# Reshaping a minibinder against a Rieske domain protein

The starting design is a helical minibinder of 90 residues that lays its second and third helices across a largely loop-built surface of its target, a Rieske domain-containing protein from Alphaproteobacteria.

Target sequence: MAIPEREEILVGDAAELVEGKFKIIKQGTLNIGVTRLRDGTIRAVRNRCPHKGAAICKGIIGGTWPPSAPGDLAYDREGEILVCPWHGFEYDLKTGDELYRKVPTRLRFYEVIERERKIYLLVARGAADTQDSDASAA

Starting design: QFELSKEEFIEIFKAVSGKGPFSLELAEFPNIVRVIFIKLGLTPERRAEKKMLLKAYKLYSESKGKSAEEVLEILKRELKEPLEEALEAQ

The predicted pose of the binder on its target:
Amino acid sequence: MAIPEREEILVGDAAELVEGKFKIIKQGTLNIGVTRLRDGTIRAVRNRCPHKGAAICKGIIGGTWPPSAPGDLAYDREGEILVCPWHGFEYDLKTGDELYRKVPTRLRFYEVIERERKIYLLVARGAADTQDSDASAA
Amino acid sequence: QFELSKEEFIEIFKAVSGKGPFSLELAEFPNIVRVIFIKLGLTPERRAEKKMLLKAYKLYSESKGKSAEEVLEILKRELKEPLEEALEAQ
Repeated sequence: MAIPEREEILVGDAAELVEGKFKIIKQGTLNIGVTRLRDGTIRAVRNRCPHKGAAICKGIIGGTWPPSAPGDLAYDREGEILVCPWHGFEYDLKTGDELYRKVPTRLRFYEVIERERKIYLLVARGAADTQDSDASAA
Repeated sequence: QFELSKEEFIEIFKAVSGKGPFSLELAEFPNIVRVIFIKLGLTPERRAEKKMLLKAYKLYSESKGKSAEEVLEILKRELKEPLEEALEAQ
């Protein structure tokens, strides 16, 4: 019946998001990494590896070596794969899915809104309770 | 010093495979190589990664009759050159 309320959290200027790097947003219970993919898509990822809870956004954004015979090794998908720094698990930044597993774990994504060259996260109301309505102060 | 101890290699393999050393699927070897770079504070470098993967795959395919400890020692030795090359490039 009731639909959960959402609130917007400012990430920053869109121009600040670069390929291959995360901007980290920590507020209240939120710990989210925001990056730009090569195709221009902005991706917001919970900074917690689904496997064992590593700060996955401290990992590497790169490509992958698909399973093959040794003579057929080819590097692929540069800029699309997030590699966990603890155990090297590889996640597709487009879908969130772990690669090359029969039962994959999945990244947690957050919705992103771009408005007037600024980037906002859309999160559940109360997720950043320590941040009040500063912009409406007065 | 960018050489991993035997204990560190075993820890990495157990964490990645969940099944113990050398029960990994081929798809899991890139995970091992990249964790090695991260643990040593090196940026993964495509040429060195490929050399490490090729050495690991060859060792894996030729490990018939070898103990896990023997395979780990050989792998540790064989990966030294690619890692040294990656360090020099950085």

The binder's second helix runs past target Pro67, Gly88, Val83, Pro85 and Ile60, and forms salt bridges with target Glu90 and Arg101. The third covers target Trp65, Pro70, Leu73 and Tyr75, while the first touches target His87.

All structures and binding outcomes here are predictions from modelled interfaces, not measurements. Each variant is built on, and compared with, the best design so far, which I call the working design.

## 1. Binder positions 27 and 49

Alanine 27 goes to serine and glutamate 49 to aspartate. Ala27 rests on target Pro67, and Glu49 lies against target Trp65 and hydrogen bonds to it. The predicted result is a large loss of binding, with no reliable placement of the binder. Aspartate may be too short to reach the indole, though the serine could also contribute.

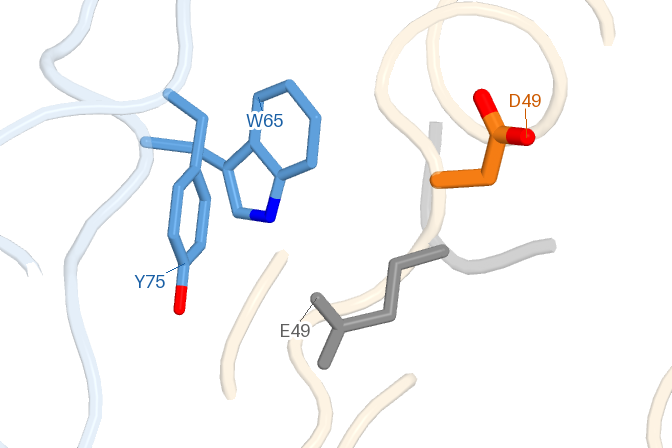
Glutamate 49 to aspartate, overlaid on the earlier pose near target Trp65 and Tyr75, with the old side chain gray, the new one orange and target residues blue. Here and below, any dashes link polar atoms that lie close in one sampled model; the description keeps to bonds found in a majority of the models.

## 2. Binder positions 25 and 30

Glutamate 25 and proline 30 each go to phenylalanine. Glu25 has no lasting target contact, while Pro30 sits against target Trp65. This variant is predicted to bind far more weakly than the working design, and its position is uncertain. A phenyl ring may not fit where the compact proline meets the tryptophan.

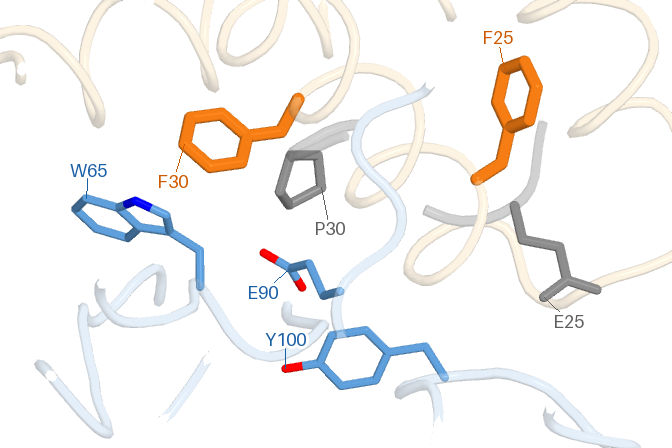
Proline 30 and glutamate 25 to phenylalanine, with target Trp65, Glu90 and Tyr100.

## 3. Binder position 38

Isoleucine 38, which touches target Ile60 and Pro85, goes to arginine. The replacement is expected to weaken the complex, and no convincing arrangement emerges. The likely problem is a charge on a nonpolar patch.

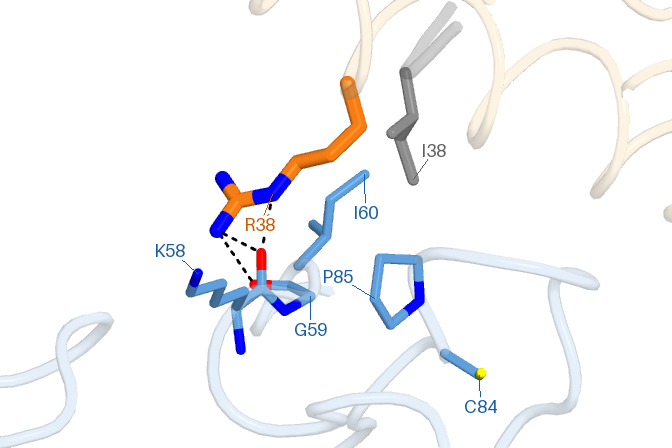
Isoleucine 38 to arginine, near target Lys58, Ile60 and Pro85.

## 4. Binder positions 34 and 38

Arginine 34 goes to tyrosine and isoleucine 38 to glutamine. Arg34 hydrogen bonds to the target's Gly63 backbone, leans on Val83 and pairs with Glu90; Ile38 covers target Ile60 and Pro85. With both replacements, predicted binding is severely compromised and the docking is unresolved. Tyrosine cannot form the salt bridge and glutamine makes a greasy contact polar, so either could be responsible.

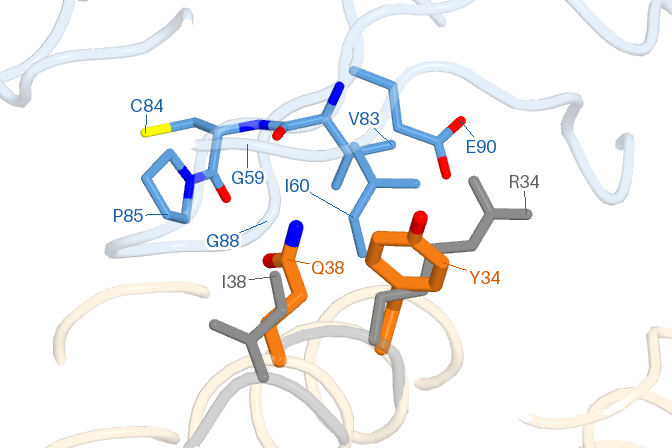
Arginine 34 to tyrosine and isoleucine 38 to glutamine, overlaid on the earlier pose with target Ile60, Val83, Pro85 and Glu90.

## 5. Binder positions 26, 38 and 46

Leucine 26 goes to phenylalanine, isoleucine 38 to tyrosine and arginine 46 to phenylalanine. Leu26 grazes target Ser68, Ile38 meets target Ile60 and Pro85, and Arg46 lies along target Trp65 and Tyr75. In the model, the variant binds less strongly than the working design. With three new rings and no dependable complex to inspect, I cannot assign the cause.

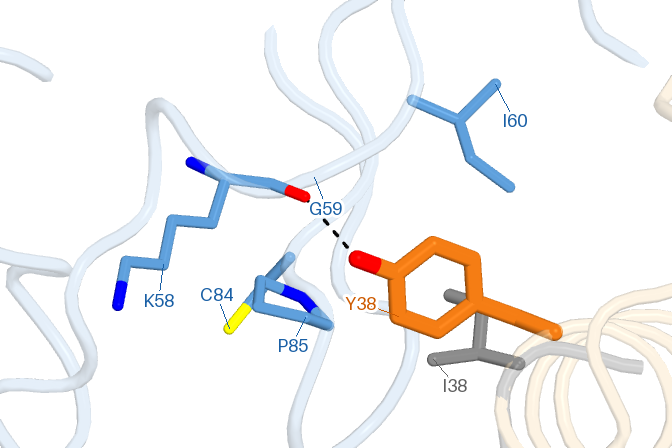
Isoleucine 38 to tyrosine, near target Gly59, Ile60 and Pro85.

## 6. Binder positions 26 and 38

Leucine 26 goes to arginine and isoleucine 38 to phenylalanine. The leucine only brushes target Ser68, and the isoleucine rests on target Ile60 and Pro85. This variant is predicted to bind much more tightly, and it becomes the working design.

Arg26 hydrogen bonds to the target's Ser68 backbone, and Phe38 extends the nonpolar contact to target Gly59. Binder Lys50 slips off target Leu73, and binder Leu54 off target Pro70. The broader hydrophobic face and the added hydrogen bond could both help.

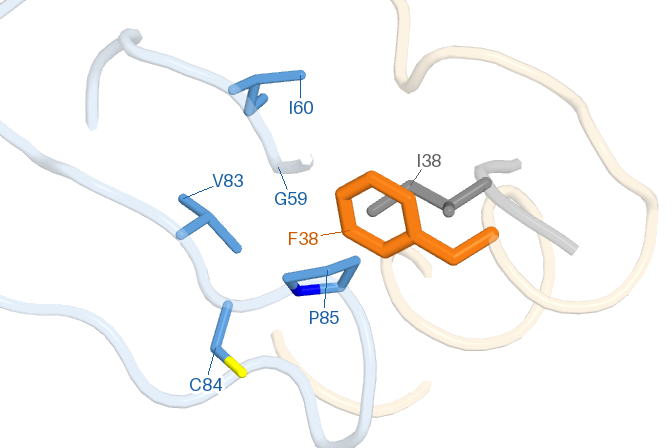
Isoleucine 38 to phenylalanine, with target Gly59, Ile60, Val83 and Pro85.

## 7. Binder position 38

Phenylalanine 38, spread over target Gly59, Ile60 and Pro85, goes to lysine. The prediction is a large loss of binding, without a settled pose. As with arginine, a flexible, charged side chain probably covers this patch poorly, and nearby target Lys58 may repel it.

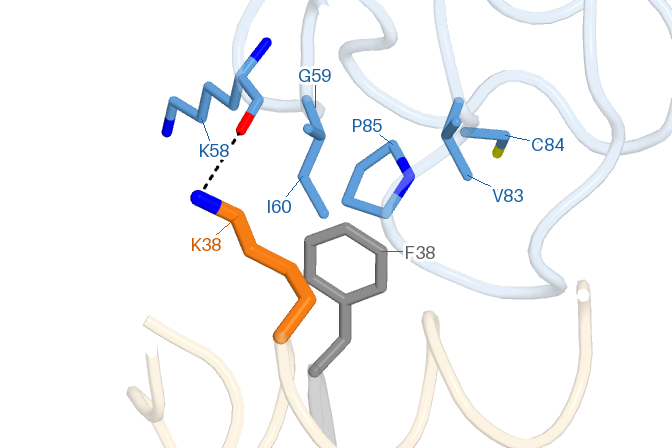
Phenylalanine 38 to lysine, near target Lys58, Ile60 and Pro85.

## 8. Binder positions 49 and 89

Glutamate 49 goes to arginine and alanine 89 to serine. Glu49 hydrogen bonds to target Trp65, while Ala89, on the fourth helix, has no steady partner. The variant is a far weaker binder by prediction and cannot be placed reliably. I suspect position 49, since arginine cannot accept the indole's hydrogen bond and aspartate may fall short of it.

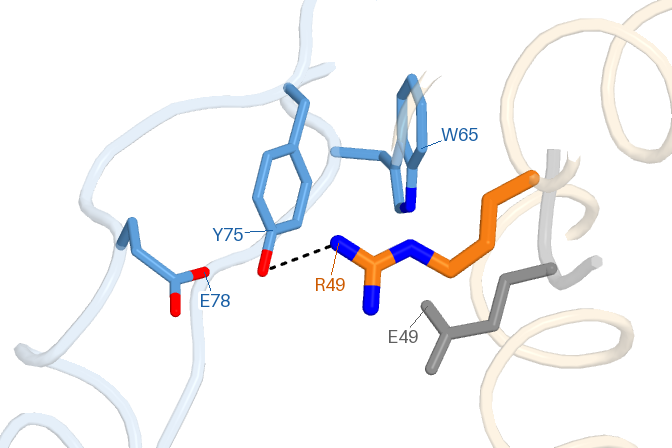
Glutamate 49 to arginine, with target Trp65, Tyr75 and Glu78.

## 9. Binder positions 15, 27 and 29

Alanine 15 goes to glycine, alanine 27 to tyrosine and phenylalanine 29 to leucine. Ala15 touches target His87, Ala27 touches target Pro67, and Phe29 has no lasting target contact. Together the replacements are expected to strengthen the complex, and all three are carried forward.

Tyr27 reaches target Tyr100 and Arg101, and binder Glu28 shows the salt bridge to target Arg101 seen at the start. Gly15 only skims target His51 and His87, and Leu29 stays out of the interface. The tyrosine's added surface is the most visible explanation, although it is not tested alone.

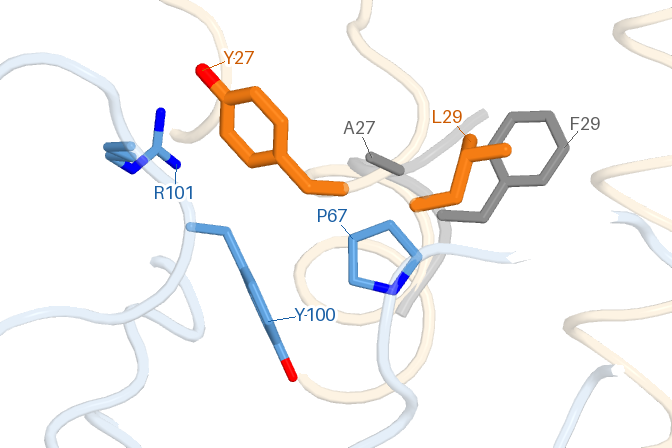
Alanine 27 to tyrosine and phenylalanine 29 to leucine, with target Pro67, Tyr100 and Arg101.

## 10. Binder positions 28 and 38

Glutamate 28 goes to lysine and phenylalanine 38 to glutamate. Glu28 pairs with target Arg101, and Phe38 covers target Gly59, Ile60 and Pro85. Modelled binding is badly compromised, with no trustworthy pose. One replacement reverses a favorable charge and the other puts a carboxylate on nonpolar surface; both plausibly hurt.

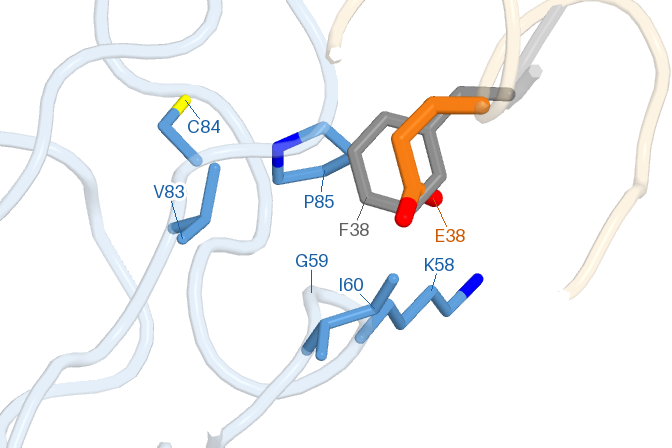
Phenylalanine 38 to glutamate, near target Lys58, Ile60 and Pro85.

## 11. Binder positions 26, 34 and 57

Arginine 26 goes to lysine, arginine 34 to methionine and tyrosine 57 to phenylalanine. Arg26 bonds to the target's Ser68 backbone, Arg34 engages target Gly63, Val83 and Glu90, and Tyr57 lies on target Leu73. The variant is computed to bind far less strongly, and its placement is unclear. Methionine is the least conservative replacement and my main suspect, as it gives up both polar interactions of Arg34.

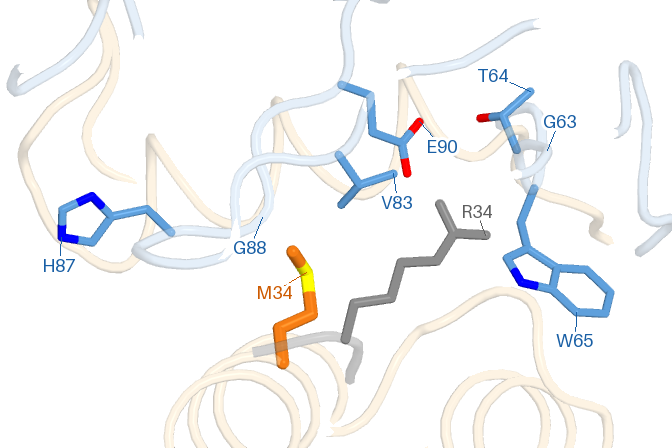
Arginine 34 to methionine, overlaid on the earlier pose with target Gly63, Val83 and Glu90.

## 12. Binder positions 26 and 44

Arginine 26 and proline 44 each go to valine. Arg26 hydrogen bonds to target Ser68, and Pro44 touches target Ile60 from a loop. By prediction, this variant may well bind about as tightly as the working design, which is retained.

Val26 has no steady contact, while Val44 still meets target Ile60. Binder Arg46 gains a salt bridge to target Glu78, and binder Glu28 and Leu54 settle against target Arg101 and Pro70, respectively. The Ser68 bond seems dispensable, or else these contacts compensate.

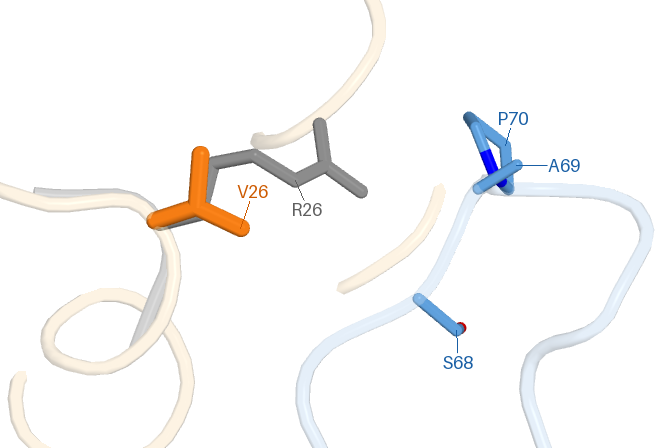
Arginine 26 to valine, with target Ser68, Ala69 and Pro70.

## 13. Binder positions 30 and 46

Proline 30 goes to serine and arginine 46 to glutamine. Both original residues touch target Trp65, and Arg46 also meets target Tyr75. The prediction is a large loss, with no well-defined complex. Two smaller side chains may leave the tryptophan poorly enclosed.

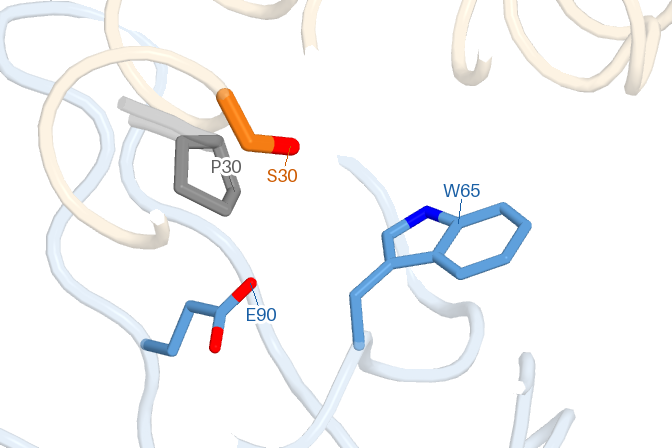
Proline 30 to serine, near target Trp65 and Glu90.

## 14. Binder positions 16 and 34

Valine 16 goes to glutamate and arginine 34 to lysine. Val16 rests on target His87, and Arg34 links target Gly63, Val83 and Glu90. The variant is predicted to be a much weaker binder, and its docking is uncertain. Lysine keeps the charge but may not span the backbone and carboxylate as a guanidinium can. Putting a charge in place of Val16 could be just as costly.

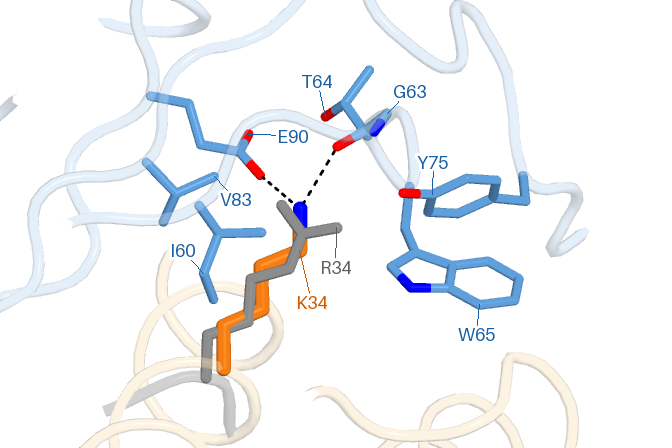
Arginine 34 to lysine, with target Gly63, Val83 and Glu90.

## 15. Binder positions 28 and 38

Glutamate 28 goes to lysine and phenylalanine 38 to tyrosine. Glu28 forms the salt bridge with target Arg101, and Phe38 lies over target Gly59, Ile60 and Pro85. The pair is expected to weaken the complex greatly.

Lys28 now presses against the like charge of target Arg101, and binder Tyr27 loses its contact with that arginine. Tyr38 keeps target Ile60 and Pro85 and hydrogen bonds to the target's Lys58 backbone, while binder Leu54 regains target Pro70. Repulsion is the likeliest cause, though the tyrosine may share the blame.

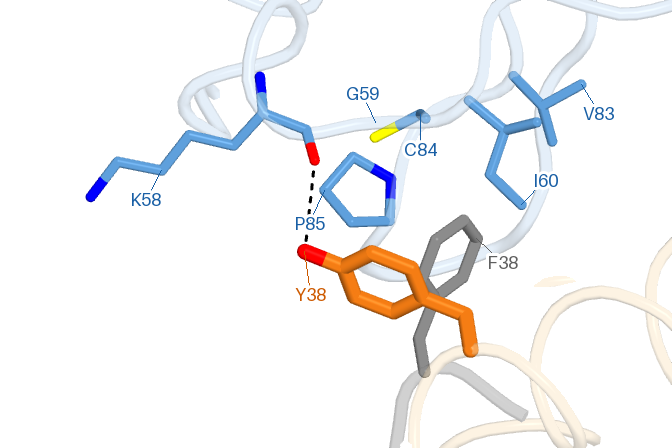
Phenylalanine 38 to tyrosine, with target Lys58, Ile60 and Pro85.

## 16. Binder positions 34 and 38

Arginine 34 goes to glutamine and phenylalanine 38 to tryptophan. Arg34 holds target Gly63, Val83 and Glu90, one helical turn from where Phe38 covers target Gly59, Ile60 and Pro85. Predicted binding falls steeply, and no credible pose remains. Glutamine lacks arginine's charge and reach, which could suffice, so this says little about tryptophan.

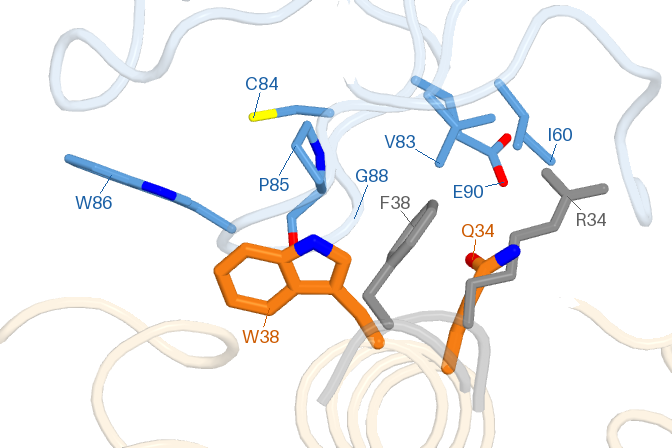
Arginine 34 to glutamine and phenylalanine 38 to tryptophan, overlaid on the earlier pose with target Ile60, Val83, Pro85 and Glu90.

## 17. Binder position 15

Glycine 15, in glancing contact with target His51 and His87, goes to phenylalanine. The modelled variant binds less strongly than the working design. The ring lands on target His87, but binder Val16 loses its own contact there. Bulk at this position probably holds the first helix away from the target.

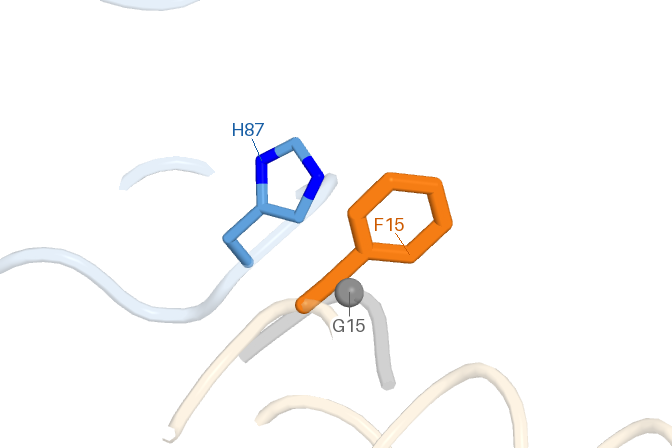
Glycine 15 to phenylalanine, beside target His87.

## 18. Binder position 56

Alanine 56, on the third helix and without a steady target contact, goes to leucine. This variant is predicted to bind more tightly and becomes the working design. Leu56 has no steady contact either, but binder Leu54 returns to target Pro70. The leucine may steady the helix within the binder; the contacts alone do not explain the gain.

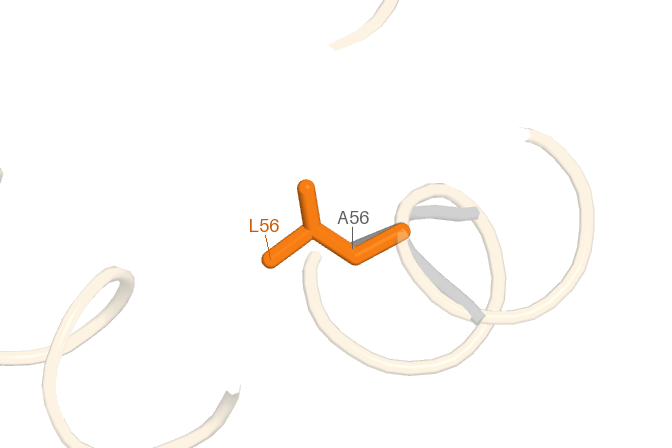
Alanine 56 to leucine, with no target residue near enough to draw.

## 19. Binder position 54

Leucine 54, which lies on target Pro70 and Leu73, goes to glutamate. Predicted binding is essentially unchanged, so the leucine stays. Glu54 only grazes target Leu73, while binder Lys50 moves onto that residue. The neighbor may make up for the lost packing.

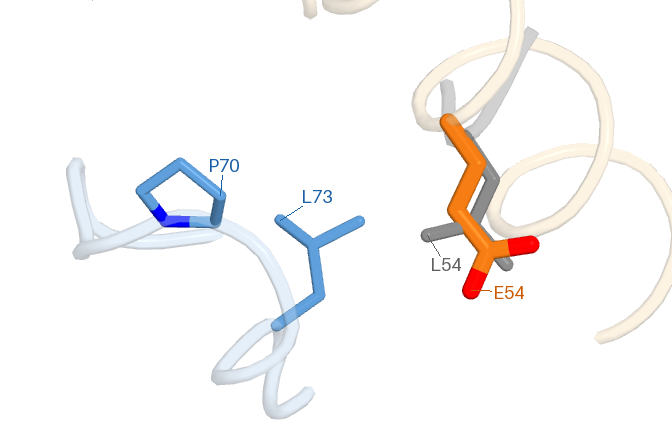
Leucine 54 to glutamate, with target Pro70 and Leu73.

## The final design

The best design is variant 18, which carries Gly15, Arg26, Tyr27, Leu29, Phe38 and Leu56. Its interface is modelled with confidence, and it is predicted to bind far better than the starting design.

Final design: QFELSKEEFIEIFKGVSGKGPFSLERYELPNIVRVIFFKLGLTPERRAEKKMLLKLYKLYSESKGKSAEEVLEILKRELKEPLEEALEAQ

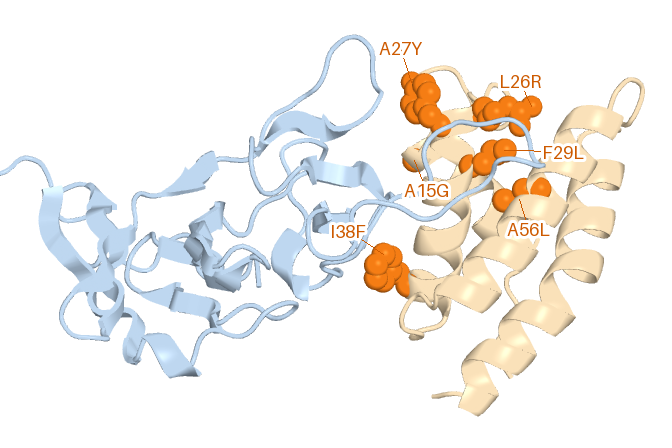
The final complex, with the target pale blue, the binder pale orange and side chains that differ from the start as orange spheres.

## What this target wants from a binder

The predictions favor a hydrophobic side chain at binder position 38, with phenylalanine covering target Gly59, Ile60, Val83 and Pro85 in the best design. They also favor arginine at 34, joining the target's Gly63 backbone to Glu90. Every variant that replaces it fares far worse, though always alongside other replacements.

Target Trp65 appears best enclosed by binder Pro30, Arg46, Glu49, Lys50 and Leu53, with the glutamate accepting a hydrogen bond. Target Arg101 suits an acid at binder position 28 and an aromatic ring at 27, again on evidence from combined replacements. At target His87, the models favor a small residue at binder position 15, leaving room for Val16. Binder positions 26, 44 and 54 look more forgiving, and leucine at 56 seems to help indirectly.

The predictions argue against positive charge at binder position 38 and bulk at 15. Less directly, they warn against an acid at 38, a positive charge facing target Arg101, and disturbing the side chains around target Trp65.